# Editing an antibody Fv against the transcriptional regulator SinR

The target is the HTH-type transcriptional regulator SinR from Eubacteriales: MGNYTRYYNIIGENIAYYRKKKHLTQEGLALKANISRVHISHIEAKNVHKAPSLDILFRLCDILDIEPYQLFKEREDM

The starting Fv, numbered sequentially along each chain: VH: EVKLDETGGGLVQPGRPMKLSCVASGFEFRLHSMNWVRQSPEKGLEWVAQIDSFDFDHETYYSDSVKGRFTISRDDSKSSVYLQMNNLRAEDMGIYYCTSFYFGDHYWGQGTLVTVSA VL: DVVMTQTPLSLPVSLGDQASISCRSSQSLLNSLGDNRLHWYLQKPGQSPKLLIYKASNLASGVPDRFSGSGSGTDFTLKISRVEAEDLGVYFCSQSVKFPKTFGGGTKLEIK

A model of the two together, with the target as the first chain:
């Protein structure tokens, strides 16, 4: 089983980026997604060992008004 | 084959404006951040500005030396990036490169020379 | 700003020699994903820079394997195992971990 932590970190960073562009707090996003703030915090955290479900990711994409591929796109650190 | 073709450089008086253009081909332009980097004998290579891809909202970033004077923009339908330079100064002289720094695909154009002289 | 310091400024060599160029940064170049955002370029006379190595140690497409990069954090090295005539020019390091992106001052690789 491979180590996919890098990709989970990319997903988490992108969710945080698009959440902030929508002027949402983690709690605000969690409310819209009908999940706990702790769950959003875990998704956005570094070095996560377990992936969020695809259903959760797609739900977050809908709320953030983005396409799913945008969660996986690596970006410059700036 | 990837090409970045800068145009618009030349001689300009201090305080005057100039607009640089760069036309890209050979890669999926809309998915790449684009930059302007300049080179002079005095300062070497100096990053000037960046504009992100469409999926990062075309966000712009500027070096402190040009902030407020220069505007980077892009037109994805024309695969083009632009640098509007206002109130040019002697310190802005140099060769201006259009660049893309996306993963292992770092592309540079041939450069266009900007000379600022009274 | 992150300051990039290259040594030496000039590196005279004979063809076939090994060459080693150092780049040091004033701050760590490790990003949140664990990548060293340090890149190496070669600018040949009359040409624009071309990428040799990205993220400290990855060879760019089409770059011969006589080039290698190593280092982490603040201290990085580019090595050429056997210098060829086509390798002559100015080598630059750069960082892409923080704005403004910054470049080293260059190392000129030239024939003795």
């Amino acid at each position: 089983m491979g180590n996919y932590t890098r990709y989970y970190n990319i997903i988490g960073e992108n969710i945080a980026y698009y959440r902030k562009k929508k002027h949402l707090t983690q709690e605000g996003l969690a409310l819209k997604a009908n999940i706990s703030r702790v769950h959003i915090s875990h998704i956005e955290a570094k070095n996560v060992h377990k992936a969020p479900s695809l259903d959760i990711l797609f739900r977050l994409c809908d709320i953030l008004d983005i396409e799913p591929y945008q969660l996986f796109k690596e970006r410059e650190d700036m | 084959e990837v090409k970045l073709d800068e145009t618009g450089g030349g001689l300009v008086q201090p305080g005057r404006p100039m607009k640089l253009s760069c036309v890209a081909s050979g890669f999926e332009f809309r998915l790449h951040s684009m930059n302007w980097v300049r080179q002079s004998p005095e300062k070497g290579l100096e990053w000037v500005a960046q504009i992100d891809s469409f999926d990062f909202d075309h966000e712009t970033y500027y070096s402190d030396s040009v902030k407020g004077r220069f505007t980077i923009s892009r037109d994805d339908s024309k695969s083009s990036v632009y640098l509007q330079m206002n109130n040019l100064r002697a310190e802005d002289m140099g060769i201006y490169y259009c660049t893309s720094f996306y993963f292992g695909d770092h592309y540079w154009g041939q450069g266009t020379l900007v000379t600022v002289s009274a | 700003d992150v300051v990039m310091t290259q040594t030496p400024l000039s590196l005279p060599v004979s063809l076939g020699d090994q060459a080693s160029i150092s780049c040091r940064s004033s701050q760590s170049l490790l990003n949140s994903l664990g990548d060293n955002r340090l890149h190496w370029y070669l600018q040949k006379p009359g040409q624009s820079p071309k990428l040799l190595i990205y993220k400290a140690s990855n060879l760019a497409s089409g770059v011969p394997d006589r080039f290698s990069g190593s280092g982490s954090g603040t201290d990085f090295t580019l090595k050429i195992s056997r210098v060829e005539a086509e390798d002559l020019g100015v080598y630059f390091c750069s960082q892409s971990v923080k704005f403004p992106k910054t470049f080293g001052g260059g190392t000129k690789l030239e024939i003795k």

All structures and binding effects described here are computed predictions, not measurements.

## Trial 1: VH F to L at position 101

This edit is predicted to be beneficial. In CDR-H3, VH F101 only grazes target E76, whereas leucine lies against E76, D77 and M78. The smaller, branched side chain probably fits the target's tail better. VL S96 also gains contact with target M78, although VL R37 loses its salt bridge to E76. The variant becomes the parent.

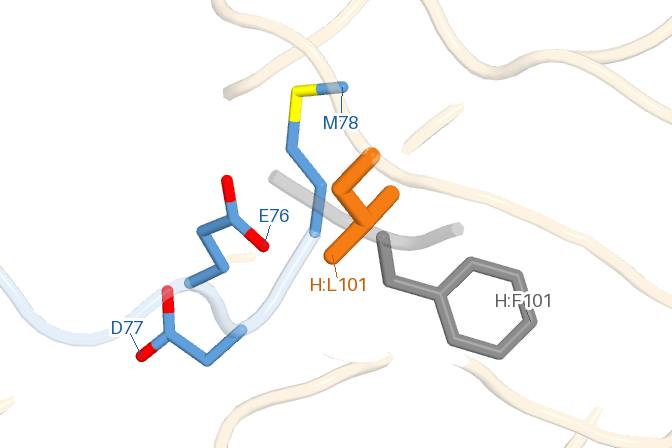
VH F to L at position 101 near target E76, D77 and M78, with the old side chain gray, the new one orange and target residues blue. Only one of the repeated predictions is pictured each time, with dashes for its possible hydrogen bonds; the description keeps to bonds found in a majority of the models.

## Trial 2: VH L to I at position 31, H to K at 32 and F to E at 56; VL H to M at 39

The predicted effect is neutral. VH I31 keeps the backbone hydrogen bond to target K73, but VH K32 lets go of E76, and VL M39 of M78. In CDR-H2, VH E56 gives up contact with target Y17 and Y18 and forms a salt bridge to K73. The pose shifts, and new hydrogen bonds from VH Y102 and VL N31 to the target's tail may offset the losses. The parent stays.

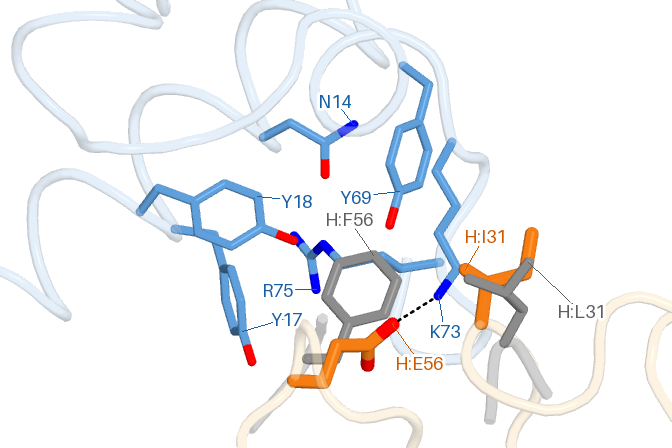
VH F to E at position 56 and L to I at 31, with target N14, Y17, Y18, Y69, K73 and R75.

## Trial 3: VH D to E at position 55, F to L at 103 and G to S at 104; VL D to G at 35

The calculation strongly disfavors this set and gives no reliable pose. In the parent, VH D55 hydrogen-bonds to target Y18 and Y69 and pairs with K73, a network that a longer acid might strain. Glycine at VL 35 cannot keep the salt bridge to target R6, while the two CDR-H3 residues had little contact to lose. No single edit can be blamed, and none is kept.

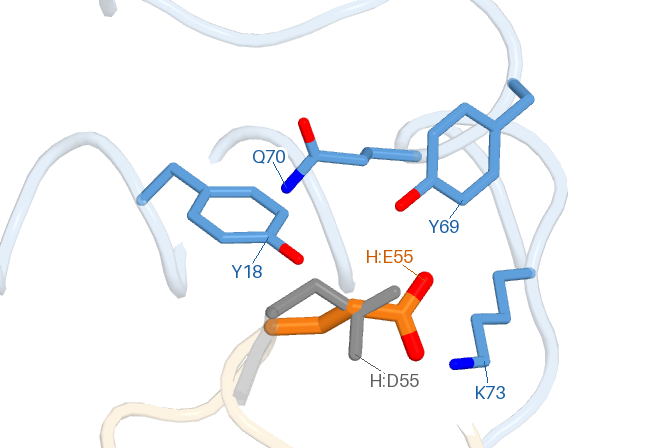
VH D to E at position 55, laid onto the parent's pose, with target Y18, Y69, Q70 and K73.

## Trial 4: VH L to Y at position 101; VL K to Y at 55

The pair ranks far worse and is dropped. With no trustworthy pose, the cause is uncertain. Tyrosine may be too bulky where VH L101 meets target E76, D77 and M78. The CDR-L2 edit removes a positive charge near target R6, but any relief of that repulsion fails to rescue the pair.

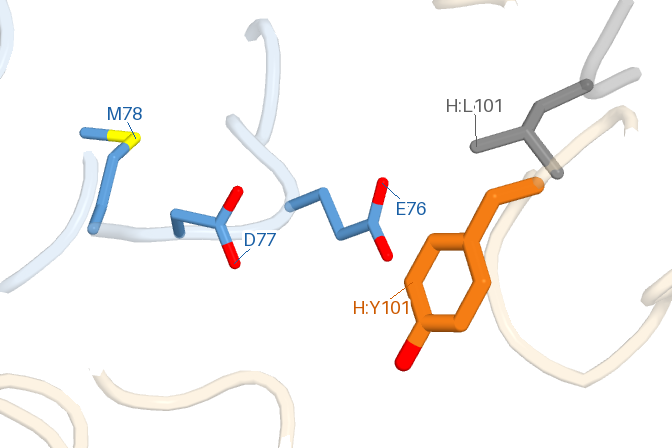
VH L to Y at position 101, with target E76, D77 and M78.

## Trial 5: VH S to A at position 33 and D to F at 57

This variant is predicted to bind better. VH D57 hydrogen-bonded to target Y17 and touched K21; phenylalanine rests against Y17, Y18 and K21. A ring plausibly suits this helical patch of tyrosines and lysine methylenes. In CDR-H1, VH A33 only brushes target E76, where serine had a backbone hydrogen bond. The edits' contributions cannot be separated, and both enter the parent.

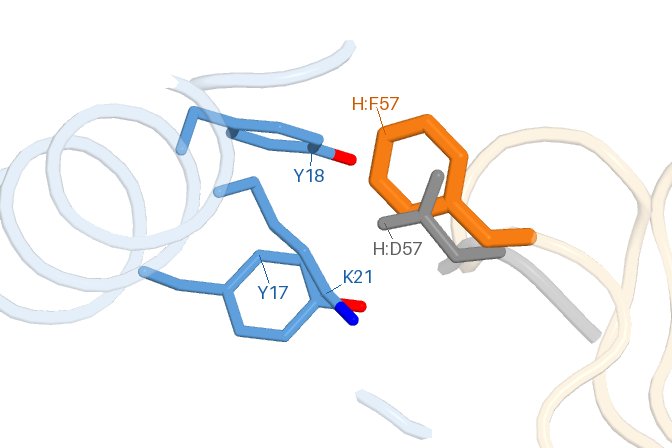
VH D to F at position 57, with target Y17, Y18 and K21.

## Trial 6: VH S to V at position 53, F to L at 56 and F to G at 57; VL S to Y at 96

The predicted effect is strongly negative, and the binder cannot be placed with confidence. Valine lacks the hydroxyl of VH S53, which bonded to target K73, and both rings covering target Y17 and Y18 are gone. VL 96 also becomes much larger beside target D77 and M78. Any of these could contribute, and the parent is retained.

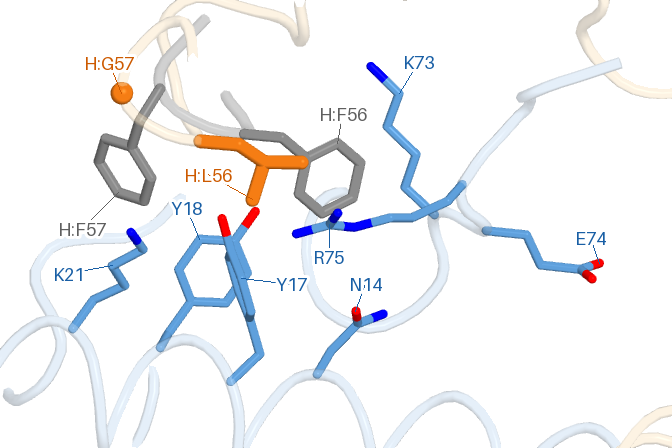
VH F to L at position 56 and F to G at 57, laid onto the parent's pose, with target N14, Y17, Y18, K21 and K73 to R75.

## Trial 7: VH F to N at position 103; VL L to I at 33

These edits rank level with the parent. Neither residue at VH 103 holds a lasting target contact. In CDR-L1, isoleucine keeps target R6 and I10 and trades N9 for E13, apparently an even exchange along one helix. Neither edit is adopted here.

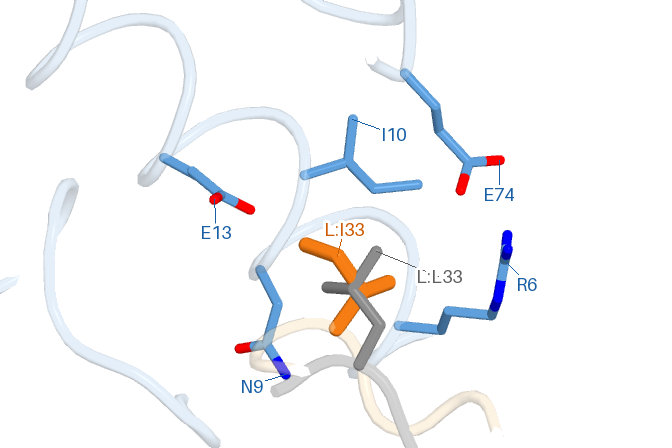
VL L to I at position 33, with target R6, N9, I10, E13 and E74.

## Trial 8: VH F to N at position 103, G to K at 104 and H to R at 106; VL K to Q at 98

The calculation favors this combination. VH H106 touched target M78; arginine forms a salt bridge with E76 and hydrogen-bonds to the M78 backbone. VH K104 just reaches M78, while VH N103 and VL Q98 make no sustained contact. Elsewhere, VH N35 gains a hydrogen bond to target E76. Added positive charge in CDR-H3 probably suits the acidic tail, though the arginine is not tested alone. All four edits pass into the parent.

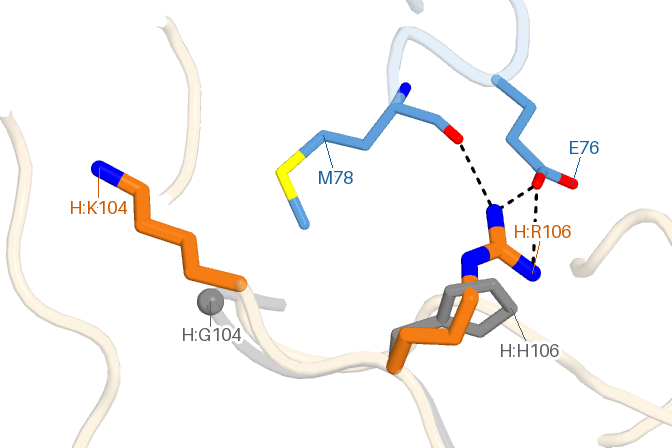
VH H to R at position 106 and G to K at 104, with target E76 and M78.

## Trial 9: VH A to N at position 33 and L to Y at 101; VL D to Q at 35 and K to W at 101

The variant is predicted to bind worse and is set aside. VH 33 and VH 101 both lose contact with target E76, and tryptophan at VL 101 replaces a salt bridge to E76 with contact against D77. VL Q35 trades the salt bridge to target R6 for a hydrogen bond to E74. Disturbing the residues around E76 may cost more than the new contacts return, which include a salt bridge from VL R37 to E76 itself.

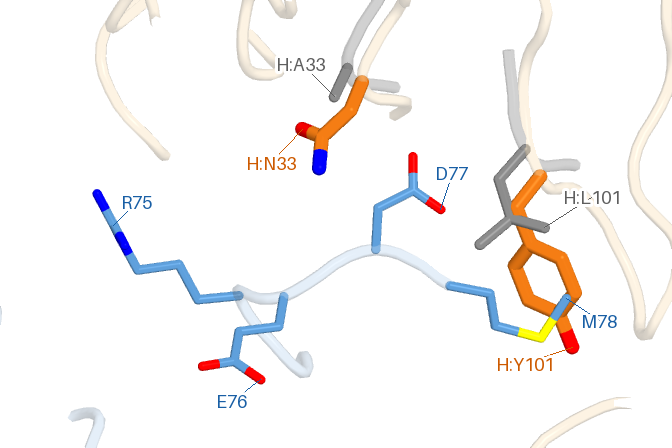
VH L to Y at position 101 and A to N at 33, with target R75, E76, D77 and M78.

## Trial 10: VH L to S at position 31 and D to N at 105; VL L to I at 33 and S to T at 96

Together these edits are predicted to be deleterious. VH S31 keeps its backbone bond to target K73, but VH S53 loses its own bond to that lysine. In CDR-L3, VL T96 still touches target M78 but lacks serine's hydrogen bond to the D77 backbone. VL I33 adds contact with target E13, and VH 105 stays clear of the target. The lost hydrogen bonds are a plausible cause, and the parent is unchanged.

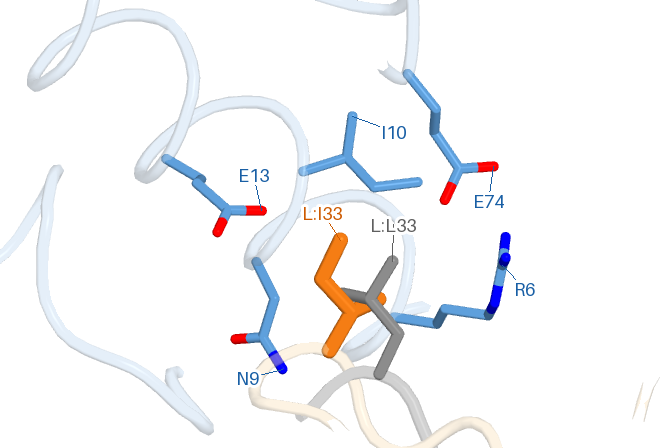
VL L to I at position 33, beside target R6, N9, I10, E13 and E74.

## Trial 11: VH S to D at position 53 and E to H at 59; VL R to K at 37 and H to V at 39

This set ranks much worse, even though VH D53 forms a salt bridge to target K73. VH H59 swaps a salt bridge with R75 for a hydrogen bond to K21. VL K37 moves from target D77 to the E76 backbone, and VL V39 loses M78. Elsewhere, VH F57 leaves target Y17, and VH D52 parts from R75 and sits near the like-charged D77. The damage seems widely spread, and the edits are discarded.

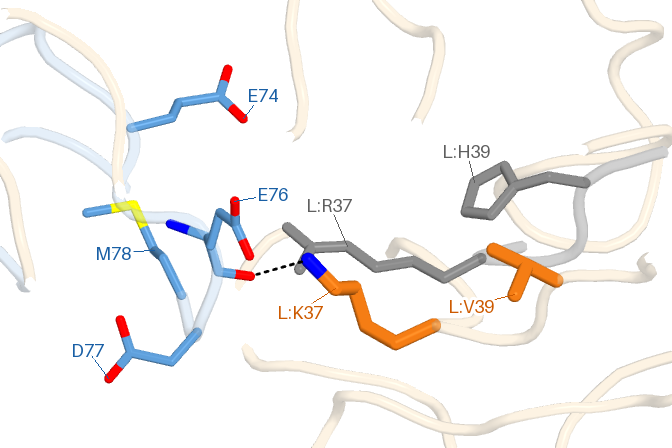
VL R to K at position 37 and H to V at 39, with target E74, E76, D77 and M78.

## Trial 12: VL L to I at position 33

Alone, this edit is predicted to be neutral. Isoleucine touches target R6, N9 and I10 just as leucine does, so either isomer seems to serve. The salt bridge from VH D52 to target R75 disappears without evident cost. The parent keeps leucine.

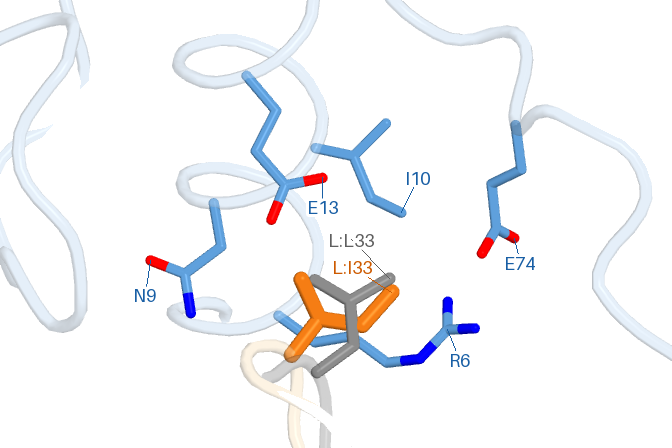
VL L to I at position 33, shown with target R6, N9, I10, E13 and E74.

## Trial 13: VH D to Q at position 52; VL L to I at 33

The calculation has no clear preference, so the parent stands. VH Q52 only skims target R75 and E76, and VL I33 again trades N9 for E13. Target R75 loses its salt bridges to VH 52 and VH E59 and its hydrogen bond to VH Y61, which suggests that these links contribute little.

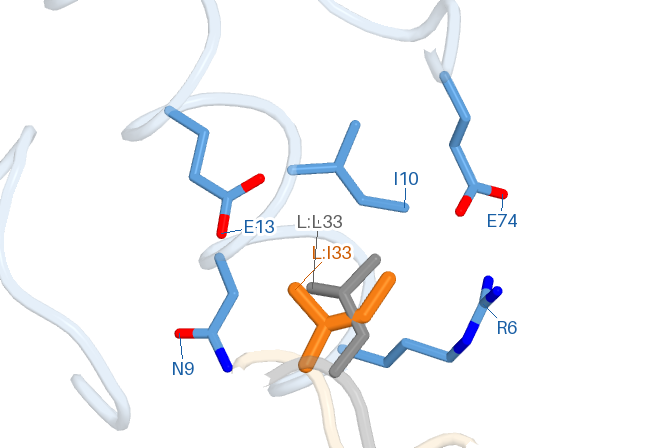
VL L to I at position 33, near target R6, N9, I10, E13 and E74.

## Trial 14: VH E to P at position 28

Predicted binding is about the same. Neither residue at this CDR-H1 position engages the target, and the loop appears to tolerate proline's rigid backbone. The edit is not carried forward.

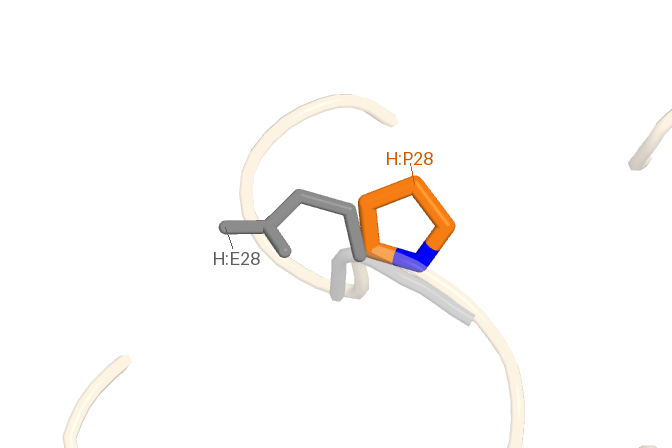
VH E to P at position 28, with no target residue close enough to draw.

## Trial 15: VH A to V at position 33, S to F at 53, D to E at 55 and L to V at 101

These edits are predicted to be highly deleterious, leaving no dependable pose. VH S53 and D55 both bonded to target K73, while VH A33 and L101 both touched E76, so two sites are disturbed at once. Glutamate at VH 55 was also part of the steep drop in trial 3, which is suggestive but not conclusive. The parent remains.

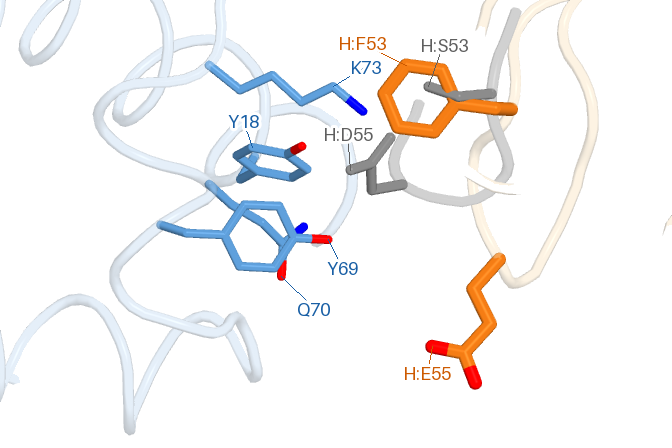
VH D to E at position 55 and S to F at 53, laid onto the parent's pose, with target Y18, Y69, Q70 and K73.

## Trial 16: VH L to A at position 31; VL L to I at 33

The pair ranks worse and is not kept. VL I33 now touches target R6 and E13, but this edit was neutral alone, which points to the alanine. As in trial 10, VH 31 keeps its backbone bond to target K73 while VH S53 loses its bond. A large aliphatic side chain may support this arrangement, consistent with isoleucine being tolerated in trial 2.

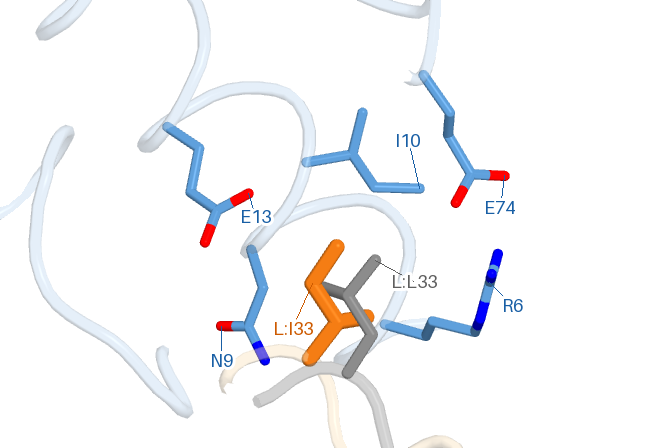
VL L to I at position 33, alongside target R6, N9, I10, E13 and E74.

## The resulting design

The best design comes from trial 8 and carries the edits of trials 1, 5 and 8. It has a confidently modelled interface and is predicted to bind far better than the start.

Its sequence: VH: EVKLDETGGGLVQPGRPMKLSCVASGFEFRLHAMNWVRQSPEKGLEWVAQIDSFDFFHETYYSDSVKGRFTISRDDSKSSVYLQMNNLRAEDMGIYYCTSLYNKDRYWGQGTLVTVSA VL: DVVMTQTPLSLPVSLGDQASISCRSSQSLLNSLGDNRLHWYLQKPGQSPKLLIYKASNLASGVPDRFSGSGSGTDFTLKISRVEAEDLGVYFCSQSVQFPKTFGGGTKLEIK

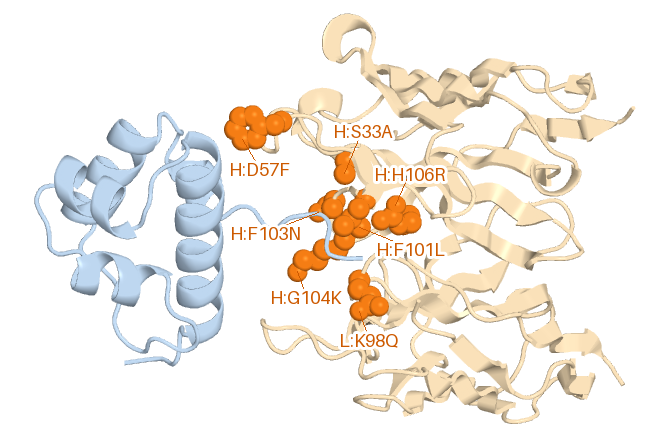
The final complex, with the target pale blue, the binder pale orange and side chains that differ from the start as orange spheres.

## What the predictions favor against SinR

At the target's tail, E76 to M78, the predictions favor nonpolar contact combined with positive charge. Leucine at VH 101 has the most direct support. Around it, VH R106, VH N35 and VL K101 bond to E76, VH A33 rests against it, and VL S96 bonds to the D77 backbone.

Target Y17, Y18 and K21 appear to suit aromatic cover from VH F56 and F57, although one variant lacking the VH 56 ring held level in a shifted pose. Target K73 is held by the short polar side chains of VH S53 and D55, and by the backbone of VH 31, where leucine or isoleucine seems preferable. Near target R6, the predictions accept either of those isomers at VL 33, with VL D35 supplying a salt bridge. VH 28 and 52 appear tolerant.

The changes to avoid all occurred in combinations, so each is only a suspect: tyrosine or valine at VH 101, a small residue at VH 31, replacement of VH S53, lengthening of VH D55, removal of both CDR-H2 rings, and loss of the acid at VL 35.